# A nanobody against the basic helical face of a DUF2934 protein

Lysine and arginine pose a double problem for molecular recognition: their charged tips attract carboxylates, while their long hydrocarbon stems can pack against nonpolar groups. A nanobody faced this problem on a DUF2934 domain-containing protein from Paracoccaceae, at a mostly helical site that mixed basic residues with aromatic and aliphatic ones.

Target sequence: MAETKEKTPKTPEQTAMRKAVRLVAYTAWLQDFRANNPDATAEQRKVAWTAAKQGEIRKGRKIIKALKRKGYDLTKPERATEAA

Starting nanobody: DVQLVESGGGVVQPGGSLRLSCVASGYTDDIAVMGWYRQAPGKEREKVAHIELLGGTEYADSAKGRFTISRDESKNTVYLQMNSLRPEDTAAYYCRAEDFMTGRDYWGQGTLVTVSS

Predicted complex (target, then binder):
Amino acid sequence: MAETKEKTPKTPEQTAMRKAVRLVAYTAWLQDFRANNPDATAEQRKVAWTAAKQGEIRKGRKIIKALKRKGYDLTKPERATEAA
Amino acid sequence: DVQLVESGGGVVQPGGSLRLSCVASGYTDDIAVMGWYRQAPGKEREKVAHIELLGGTEYADSAKGRFTISRDESKNTVYLQMNSLRPEDTAAYYCRAEDFMTGRDYWGQGTLVTVSS
């Protein structure tokens, strides 16, 4: 019973959700960051994001979870170019 | 990994126009910034313009009023429209992309622009 369990392949929906979480986290954080730091350089933004990333992704997961609880679903239509 | 392929370079007369294209492929979902840099022989590479995920743009002073960066999200393509070209715009032009999750920068191989007087 100690063997690593084989997982079923991720669905396109599961993959899209993980990516949506990251986008929600970054874009929301970036808007607040710029409002509070209008003269920040790209280097300062990168350093600040590195420090904030884990917490912001957790917030993003909660946002997506709330949407799903209310019956919204997120899908990303397949593109002509596929990820390798 | 992300691959960037530039096109649109060439030889033009002063005052002419070129449009550069940069097609991004591979894992592009975490790319938040794309832009153009250039390097003339014997000079340091310098930023020309960039465009951010939500549409914000930034231009070097030398490009303002003459160059326009734009994006077609459906094609994962960023463009640089270069008008009123001058001999000092002669350089290799490189596409750059920044991944916001890893902090990695990706670079294309470059496309040559020559403005001959």

Every structure and binding outcome here came from computational prediction, and none from measurement. Residues are numbered sequentially along each chain, without an antibody numbering scheme. Each step mutated the nanobody and was compared with the parent, the best design up to that point.

## CDR3 and its neighboring loops

The first step changed glutamate 98 to tyrosine in CDR3. The glutamate had formed a salt bridge with target Arg45 and packed against Lys46. The predicted effect on binding was roughly neutral, and the parent was kept. Tyrosine retained only the Lys46 packing, but binder Glu58 now paired with Arg45 and Leu54 met target Thr27, which may have compensated.

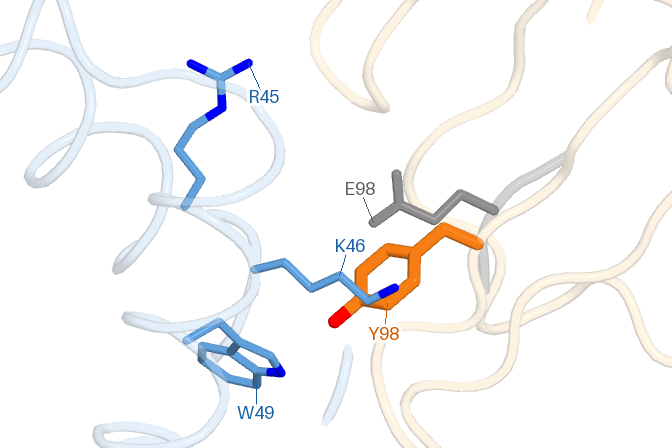
Glutamate 98 to tyrosine beside Arg45, Lys46 and Trp49, with the old side chain gray, the new one orange and target residues blue. Each close-up shows one of several predicted models, with close polar atoms joined by dashes; the text goes by what most predictions agree on, which may be fewer bonds.

Step 2 combined alanine 32 to tryptophan in CDR1 with methionine 101 to aspartate in CDR3. The alanine had rested on target Tyr26; the methionine had packed against Arg22, Lys53 and Ile57, with a backbone hydrogen bond to Lys53. The variant was predicted to bind far less strongly than the parent. No reliable pose emerged; crowding at 32 or lost nonpolar packing at 101 could have been responsible.

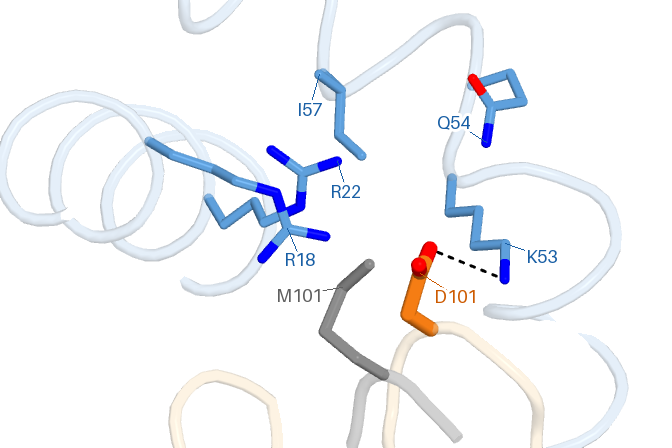
Methionine 101 to aspartate near target Arg22, Lys53 and Ile57.

Step 3 changed glycine 103 to asparagine, at a CDR3 position that had only grazed target Lys46. This variant was a stronger predicted binder and became the parent. Asn103 packed on Lys46 and made hydrogen bonds with its backbone and with Thr50, although binder Phe100 lost its packing on Trp49. The amide probably supplied polar anchoring that glycine could not.

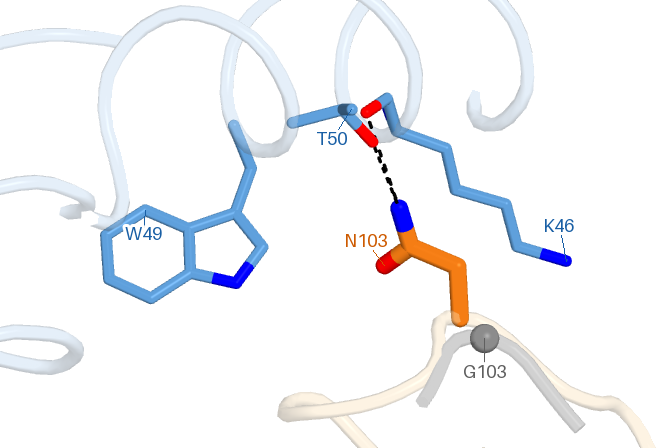
Glycine 103 to asparagine beside target Lys46, Trp49 and Thr50.

Step 4 made four mutations: aspartate 30 to serine, leucine 54 to valine, phenylalanine 100 to tyrosine and aspartate 105 to glutamate. The aspartates had paired with target Arg22 and Lys46, respectively, the leucine had brushed Gln31, and the phenylalanine had packed on Arg22, Leu23 and Tyr26. The set was unfavorable for predicted binding. Tyr100 added hydrogen bonds to the target backbone and Val54 met Thr27, but both salt bridges disappeared, perhaps outweighing those gains.

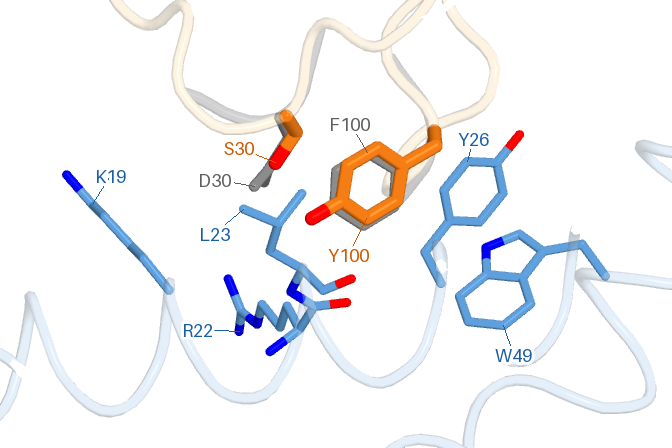
Phenylalanine 100 to tyrosine and aspartate 30 to serine near target Arg22, Leu23 and Tyr26.

## Around target Tyr26 and Thr27

Step 5 changed alanine 32 to aspartate, where the methyl group had lain against target Tyr26. The computed effect on binding was detrimental. Asp32 hydrogen-bonded to Tyr26 and binder Glu98 gained a salt bridge with Lys46, but Asn103 lost its bond to the Lys46 backbone. Partly burying a carboxylate may have cost more than the new bonds repaid.

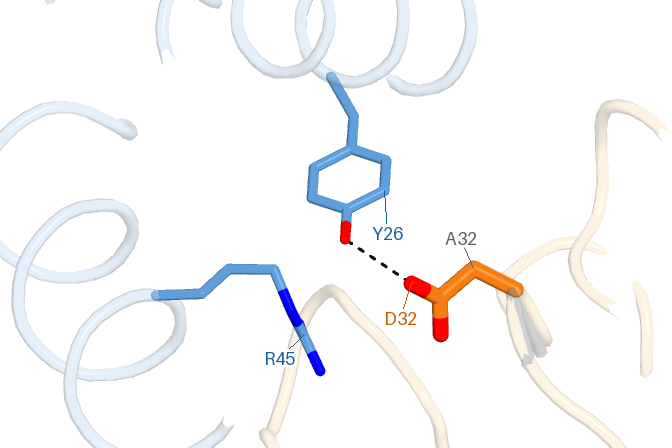
Alanine 32 to aspartate with target Tyr26 and Arg45.

Step 6 returned to the Tyr26 contact with alanine 32 to serine, and added methionine 101 to tryptophan against target Arg22, Lys53 and Ile57. The variant bound more strongly in the prediction and became the parent. Trp101 kept the methionine's contacts and also reached Trp49, as Phe100 now did again. Ser32 only skimmed Tyr26, and binder Tyr27 lost a hydrogen bond to Arg22. The broad indole plausibly covered the basic side-chain stems better, although neither mutation was tested alone.

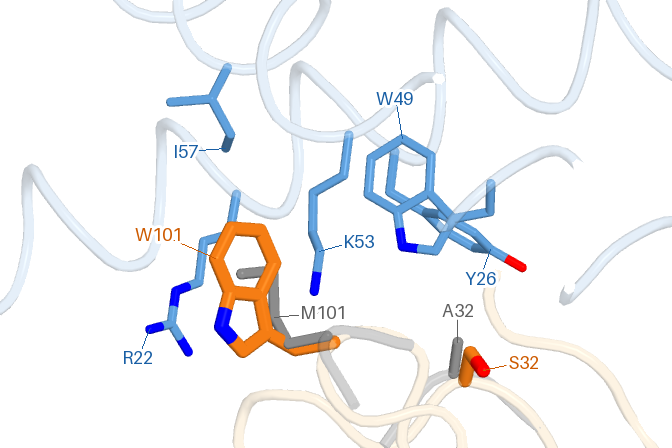
Methionine 101 to tryptophan and alanine 32 to serine among target Arg22, Tyr26, Trp49, Lys53 and Ile57.

Step 7 combined tyrosine 27 to arginine, glutamate 52 to proline, leucine 54 to glycine and phenylalanine 100 to isoleucine. The tyrosine had touched target Lys19, the glutamate had paired with Arg34, and the leucine had grazed Thr27 and Gln31. The phenylalanine had lain among Arg22, Leu23, Tyr26 and Trp49. This variant was a much weaker predicted binder, with no dependable pose. Charge repulsion, a distorted CDR2 or loss of the aromatic ring could each have contributed.

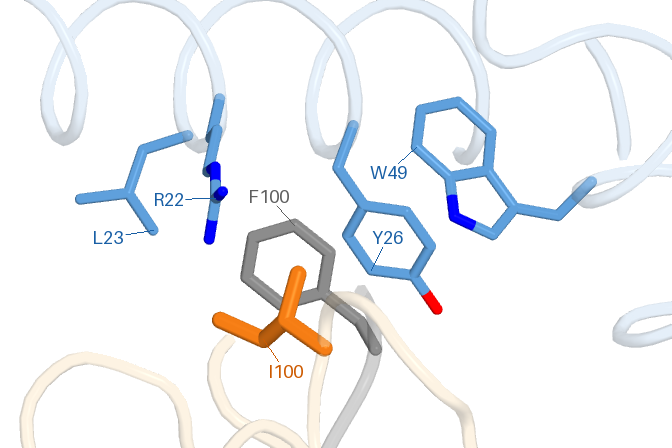
Phenylalanine 100 to isoleucine, laid onto the parent's pose, with target Arg22, Leu23, Tyr26 and Trp49.

Step 8 changed only leucine 53 to serine, at a CDR2 position that had packed on target Thr27. The mutation was highly unfavorable for modelled binding, and the nanobody could not be placed with confidence. That modest contact hardly explained the size of the loss; the leucine may also have supported the binder's loops.

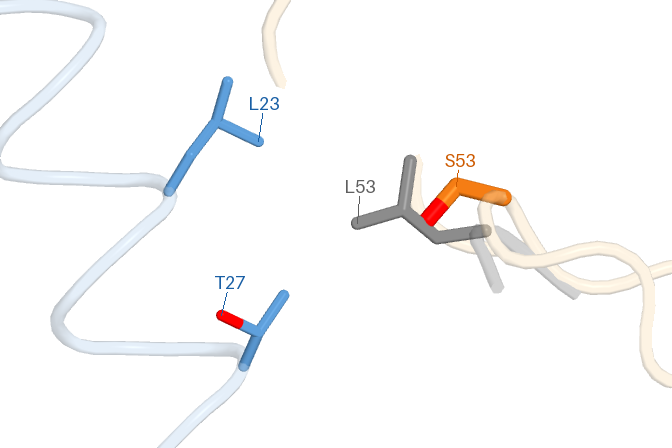
Leucine 53 to serine, laid onto the parent's pose, with target Leu23 and Thr27.

Step 9 introduced threonine 28 to glutamate, serine 32 to isoleucine, glutamate 52 to glutamine and glutamate 98 to tyrosine. The threonine and serine had lightly touched target Arg79 and Tyr26, while the glutamates had paired with Arg34 and Arg45. The predicted effect was severely detrimental, leaving the pose uncertain. Removing both carboxylates while enlarging residue 32 may have been too much.

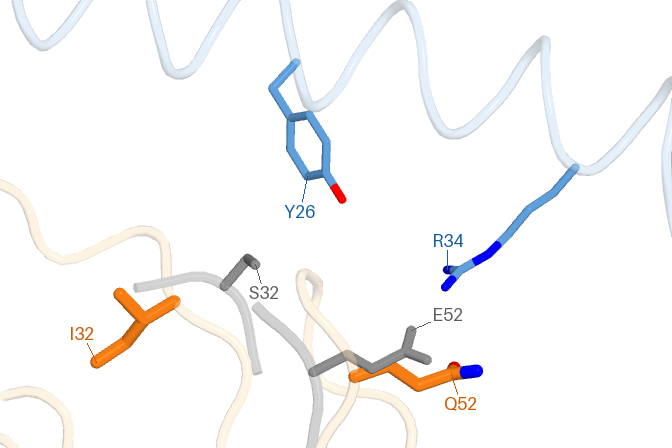
Glutamate 52 to glutamine and serine 32 to isoleucine, laid onto the parent's pose, with target Tyr26 and Arg34.

Step 10 combined threonine 28 to aspartate, serine 32 to arginine, leucine 54 to alanine and aspartate 105 to serine. The first three residues had made glancing contacts, and Asp105 had paired with target Lys46. The variant was expected to bind far less strongly than the parent. No credible complex formed, possibly because a bulky cation was added and an anion removed opposite a basic surface.

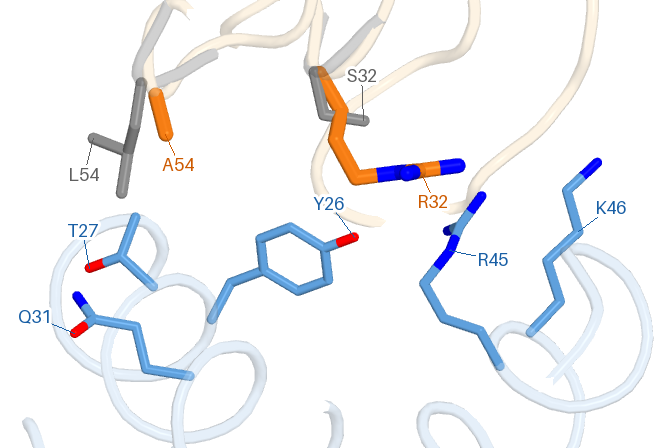
Serine 32 to arginine and leucine 54 to alanine, laid onto the parent's pose, near target Tyr26, Thr27 and Gln31.

## CDR3 along target Arg45 to Ile57

Step 11 tried glutamate 98 to tyrosine alone on the current parent, where the glutamate still paired with target Arg45 and packed on Lys46. The variant was a far weaker predicted binder. Tyr98 touched only Lys46, and although Ser32 gained a hydrogen bond to Tyr26, Asn103 lost its bond to the Lys46 backbone. Unlike in step 1, no replacement salt bridge appeared, which may explain the difference.

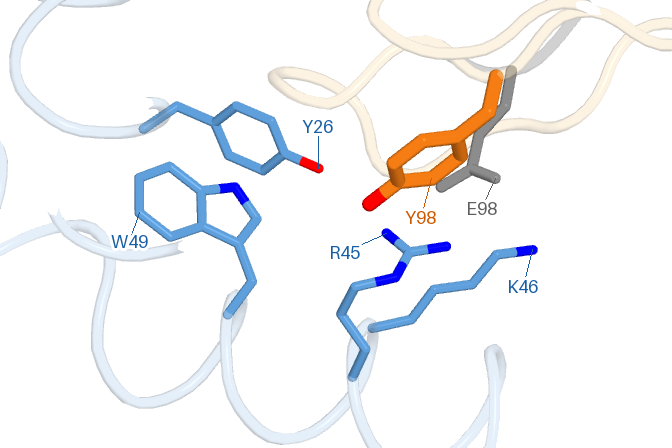
Glutamate 98 to tyrosine near target Tyr26, Arg45, Lys46 and Trp49.

Step 12 altered CDR3 with tryptophan 101 to glycine, asparagine 103 to glycine, arginine 104 to valine and aspartate 105 to threonine. Arg104 had lacked a steady partner, but the others had together engaged target Arg22, Lys46, Trp49, Thr50, Lys53 and Ile57. The set was very unfavorable for computed binding, and the pose was unreliable. The mutations probably both stripped away contacts and loosened the loop.

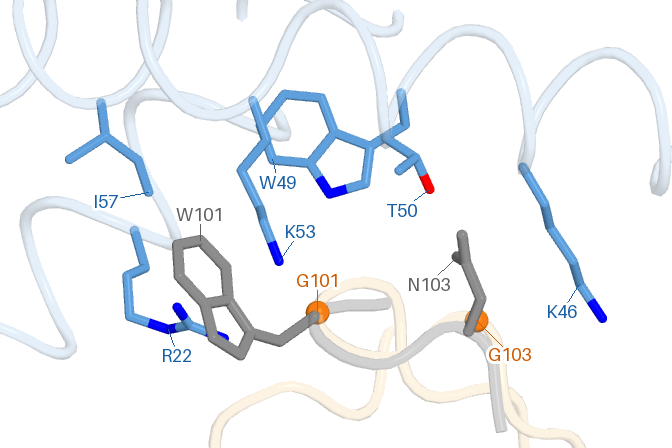
Tryptophan 101 to glycine and asparagine 103 to glycine near target Lys46, Trp49, Thr50 and Lys53.

Step 13 combined tyrosine 27 to phenylalanine, leucine 53 to glutamate, tryptophan 101 to leucine and asparagine 103 to aspartate. The first two residues had packed on target Lys19 and Thr27, the tryptophan on the patch around Lys53, and the asparagine had bonded to Lys46 and Thr50. The modelled effect was strongly detrimental, with no trustworthy pose. Given step 8, a polar residue at 53 might have sufficed to cause this.

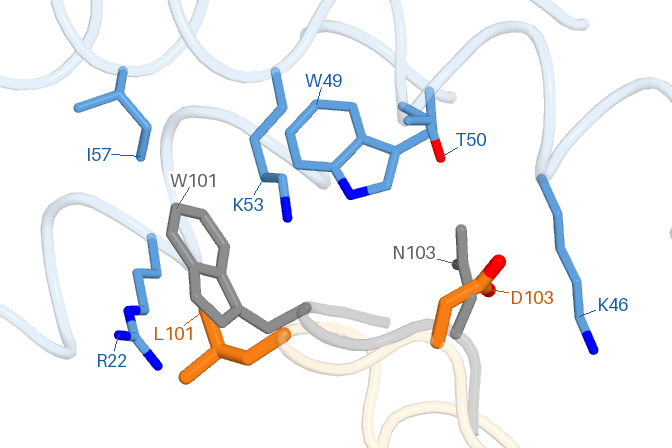
Tryptophan 101 to leucine and asparagine 103 to aspartate, laid onto the parent's pose, near target Lys46, Thr50 and Lys53.

Step 14 paired glutamate 58 to serine with glutamate 98 to tyrosine. Glu58 had lacked a steady contact, whereas Glu98 had engaged target Arg45 and Lys46. The variant was predicted to bind much less strongly. Tyr98 packed on both residues and hydrogen-bonded to Arg45, but Asn103 again lost its bond to the Lys46 backbone. Binder Arg96, already close to Lys46, now also approached Arg45, suggesting repulsion that the glutamates had offset.

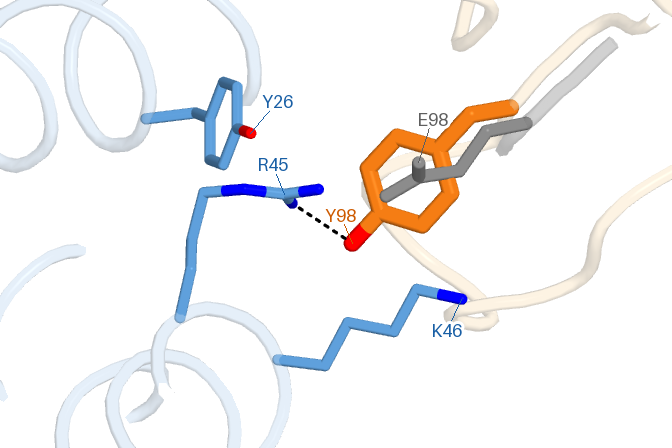
Glutamate 98 to tyrosine with target Tyr26, Arg45 and Lys46.

Step 15 introduced serine 32 to asparagine, glutamate 52 to valine, phenylalanine 100 to aspartate and asparagine 103 to glycine. The old residues had respectively met target Tyr26, Arg34, the patch around Leu23 and Trp49, and Lys46 with Thr50. This variant was a far weaker computed binder and had no convincing pose. A carboxylate probably suited that largely nonpolar patch poorly, though the other losses confounded the comparison.

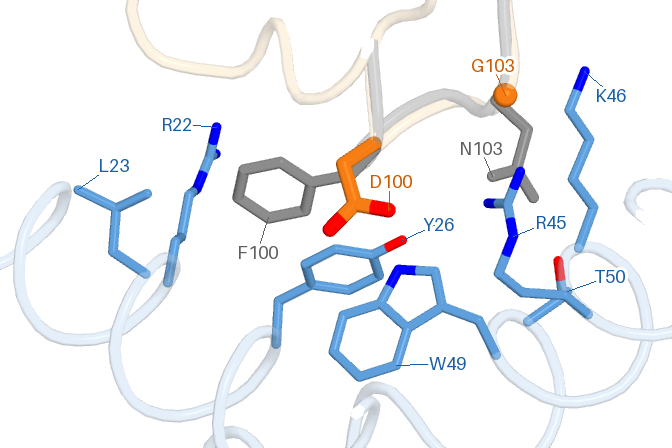
Phenylalanine 100 to aspartate and asparagine 103 to glycine, laid onto the parent's pose, near target Leu23, Tyr26, Lys46 and Trp49.

## The basic clusters around target Arg22 and Lys46

Step 16 combined aspartate 29 to serine, aspartate 30 to glycine, leucine 54 to proline and aspartate 105 to glutamate. Asp29 had paired with target Lys19 and Lys76, Asp30 with Arg22 and Asp105 with Lys46; the leucine had made only light contact. The set was highly unfavorable for predicted binding, and no pose was well supported. Lost charge pairing in CDR1 and a constrained CDR2 backbone were both possible causes.

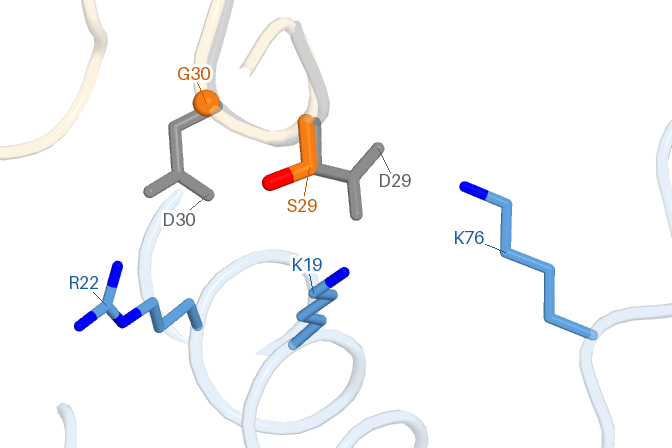
Aspartate 29 to serine and aspartate 30 to glycine, laid onto the parent's pose, with target Lys19, Arg22 and Lys76.

Step 17 made aspartate 30 to tyrosine, glutamate 58 to serine, arginine 96 to phenylalanine and glutamate 98 to tyrosine. Asp30 and Glu98 had paired with target Arg22 and Arg45, Glu58 had been unengaged, and Arg96 had sat near the like-charged Lys46. The predicted effect was favorable, and the variant became the parent.

Tyr30 packed on Lys19 and Arg22 and hydrogen-bonded to the latter, while binder Tyr27 left Lys19. Tyr98 packed on Arg45 and Lys46; Ser58 and Phe96 made no steady contact. Only the mutations at 30 and 96 distinguished this variant from that of step 14, so added aromatic packing, relieved repulsion or both probably made the difference.

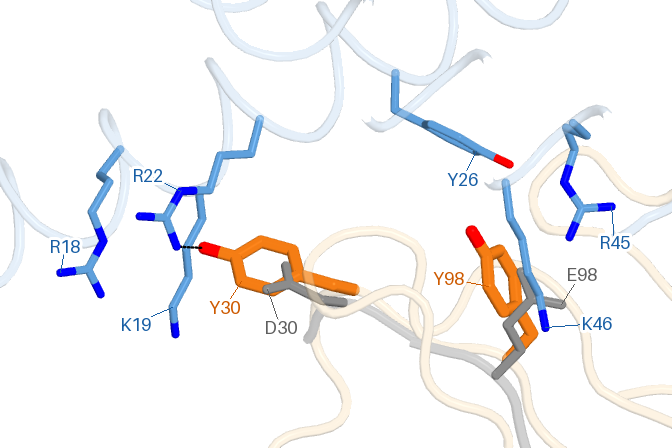
Glutamate 98 to tyrosine and aspartate 30 to tyrosine near target Lys19, Arg22, Arg45 and Lys46.

Step 18 changed tyrosine 98 to methionine, where the ring had lain against target Arg45 and Lys46. The variant was predicted to bind far less strongly than the parent. Methionine touched only Lys46, suggesting that this design relied on a flat ring to engage Arg45.

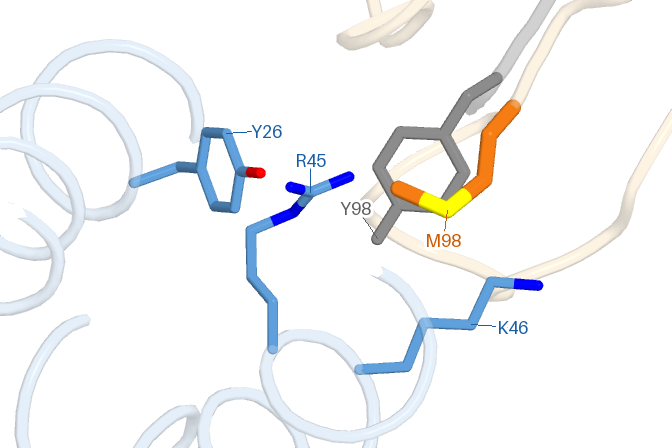
Tyrosine 98 to methionine with target Tyr26, Arg45 and Lys46.

## The interface as a whole

The best design was that of step 17, which also carried the mutations from steps 3 and 6. Its modelled interface was confident, and its predicted binding was far better than that of the starting nanobody.

Final nanobody: DVQLVESGGGVVQPGGSLRLSCVASGYTDYISVMGWYRQAPGKEREKVAHIELLGGTSYADSAKGRFTISRDESKNTVYLQMNSLRPEDTAAYYCFAYDFWTNRDYWGQGTLVTVSS

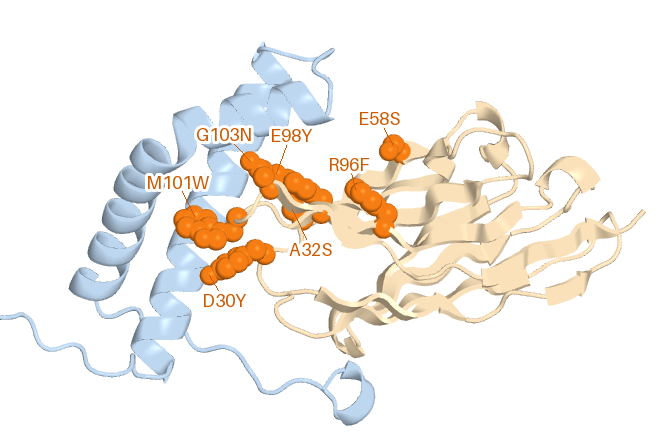
The final complex, with the target pale blue, the binder pale orange and the side chains that differ from the start as orange spheres.

The predictions favored aromatic side chains laid over this target's basic and nonpolar residues. Binder Phe100 covered Arg22, Leu23, Tyr26 and Trp49; Trp101 covered Arg22, Lys53 and Ile57; and Tyr30 met Lys19 and Arg22. Tyr98 spanned Arg45 and Lys46, but featured in an improvement only alongside Tyr30 and the removal of Arg96.

Polar anchors surrounded these rings. Binder Asn103, the only gain isolated by a single mutation, bonded to target Lys46 and Thr50. Asp29 paired with Lys19 and Lys76, Glu52 with Arg34 and Asp105 with Lys46, although these carboxylates were only ever mutated in combinations.

The predictions also favored a small, uncharged residue at binder position 32 and retention of leucine at 53. They argued against polar replacements for that leucine and, less directly, against shrinking the rings at 100 and 101, placing cations near the target's basic clusters, or giving up salt bridges without a compensating change.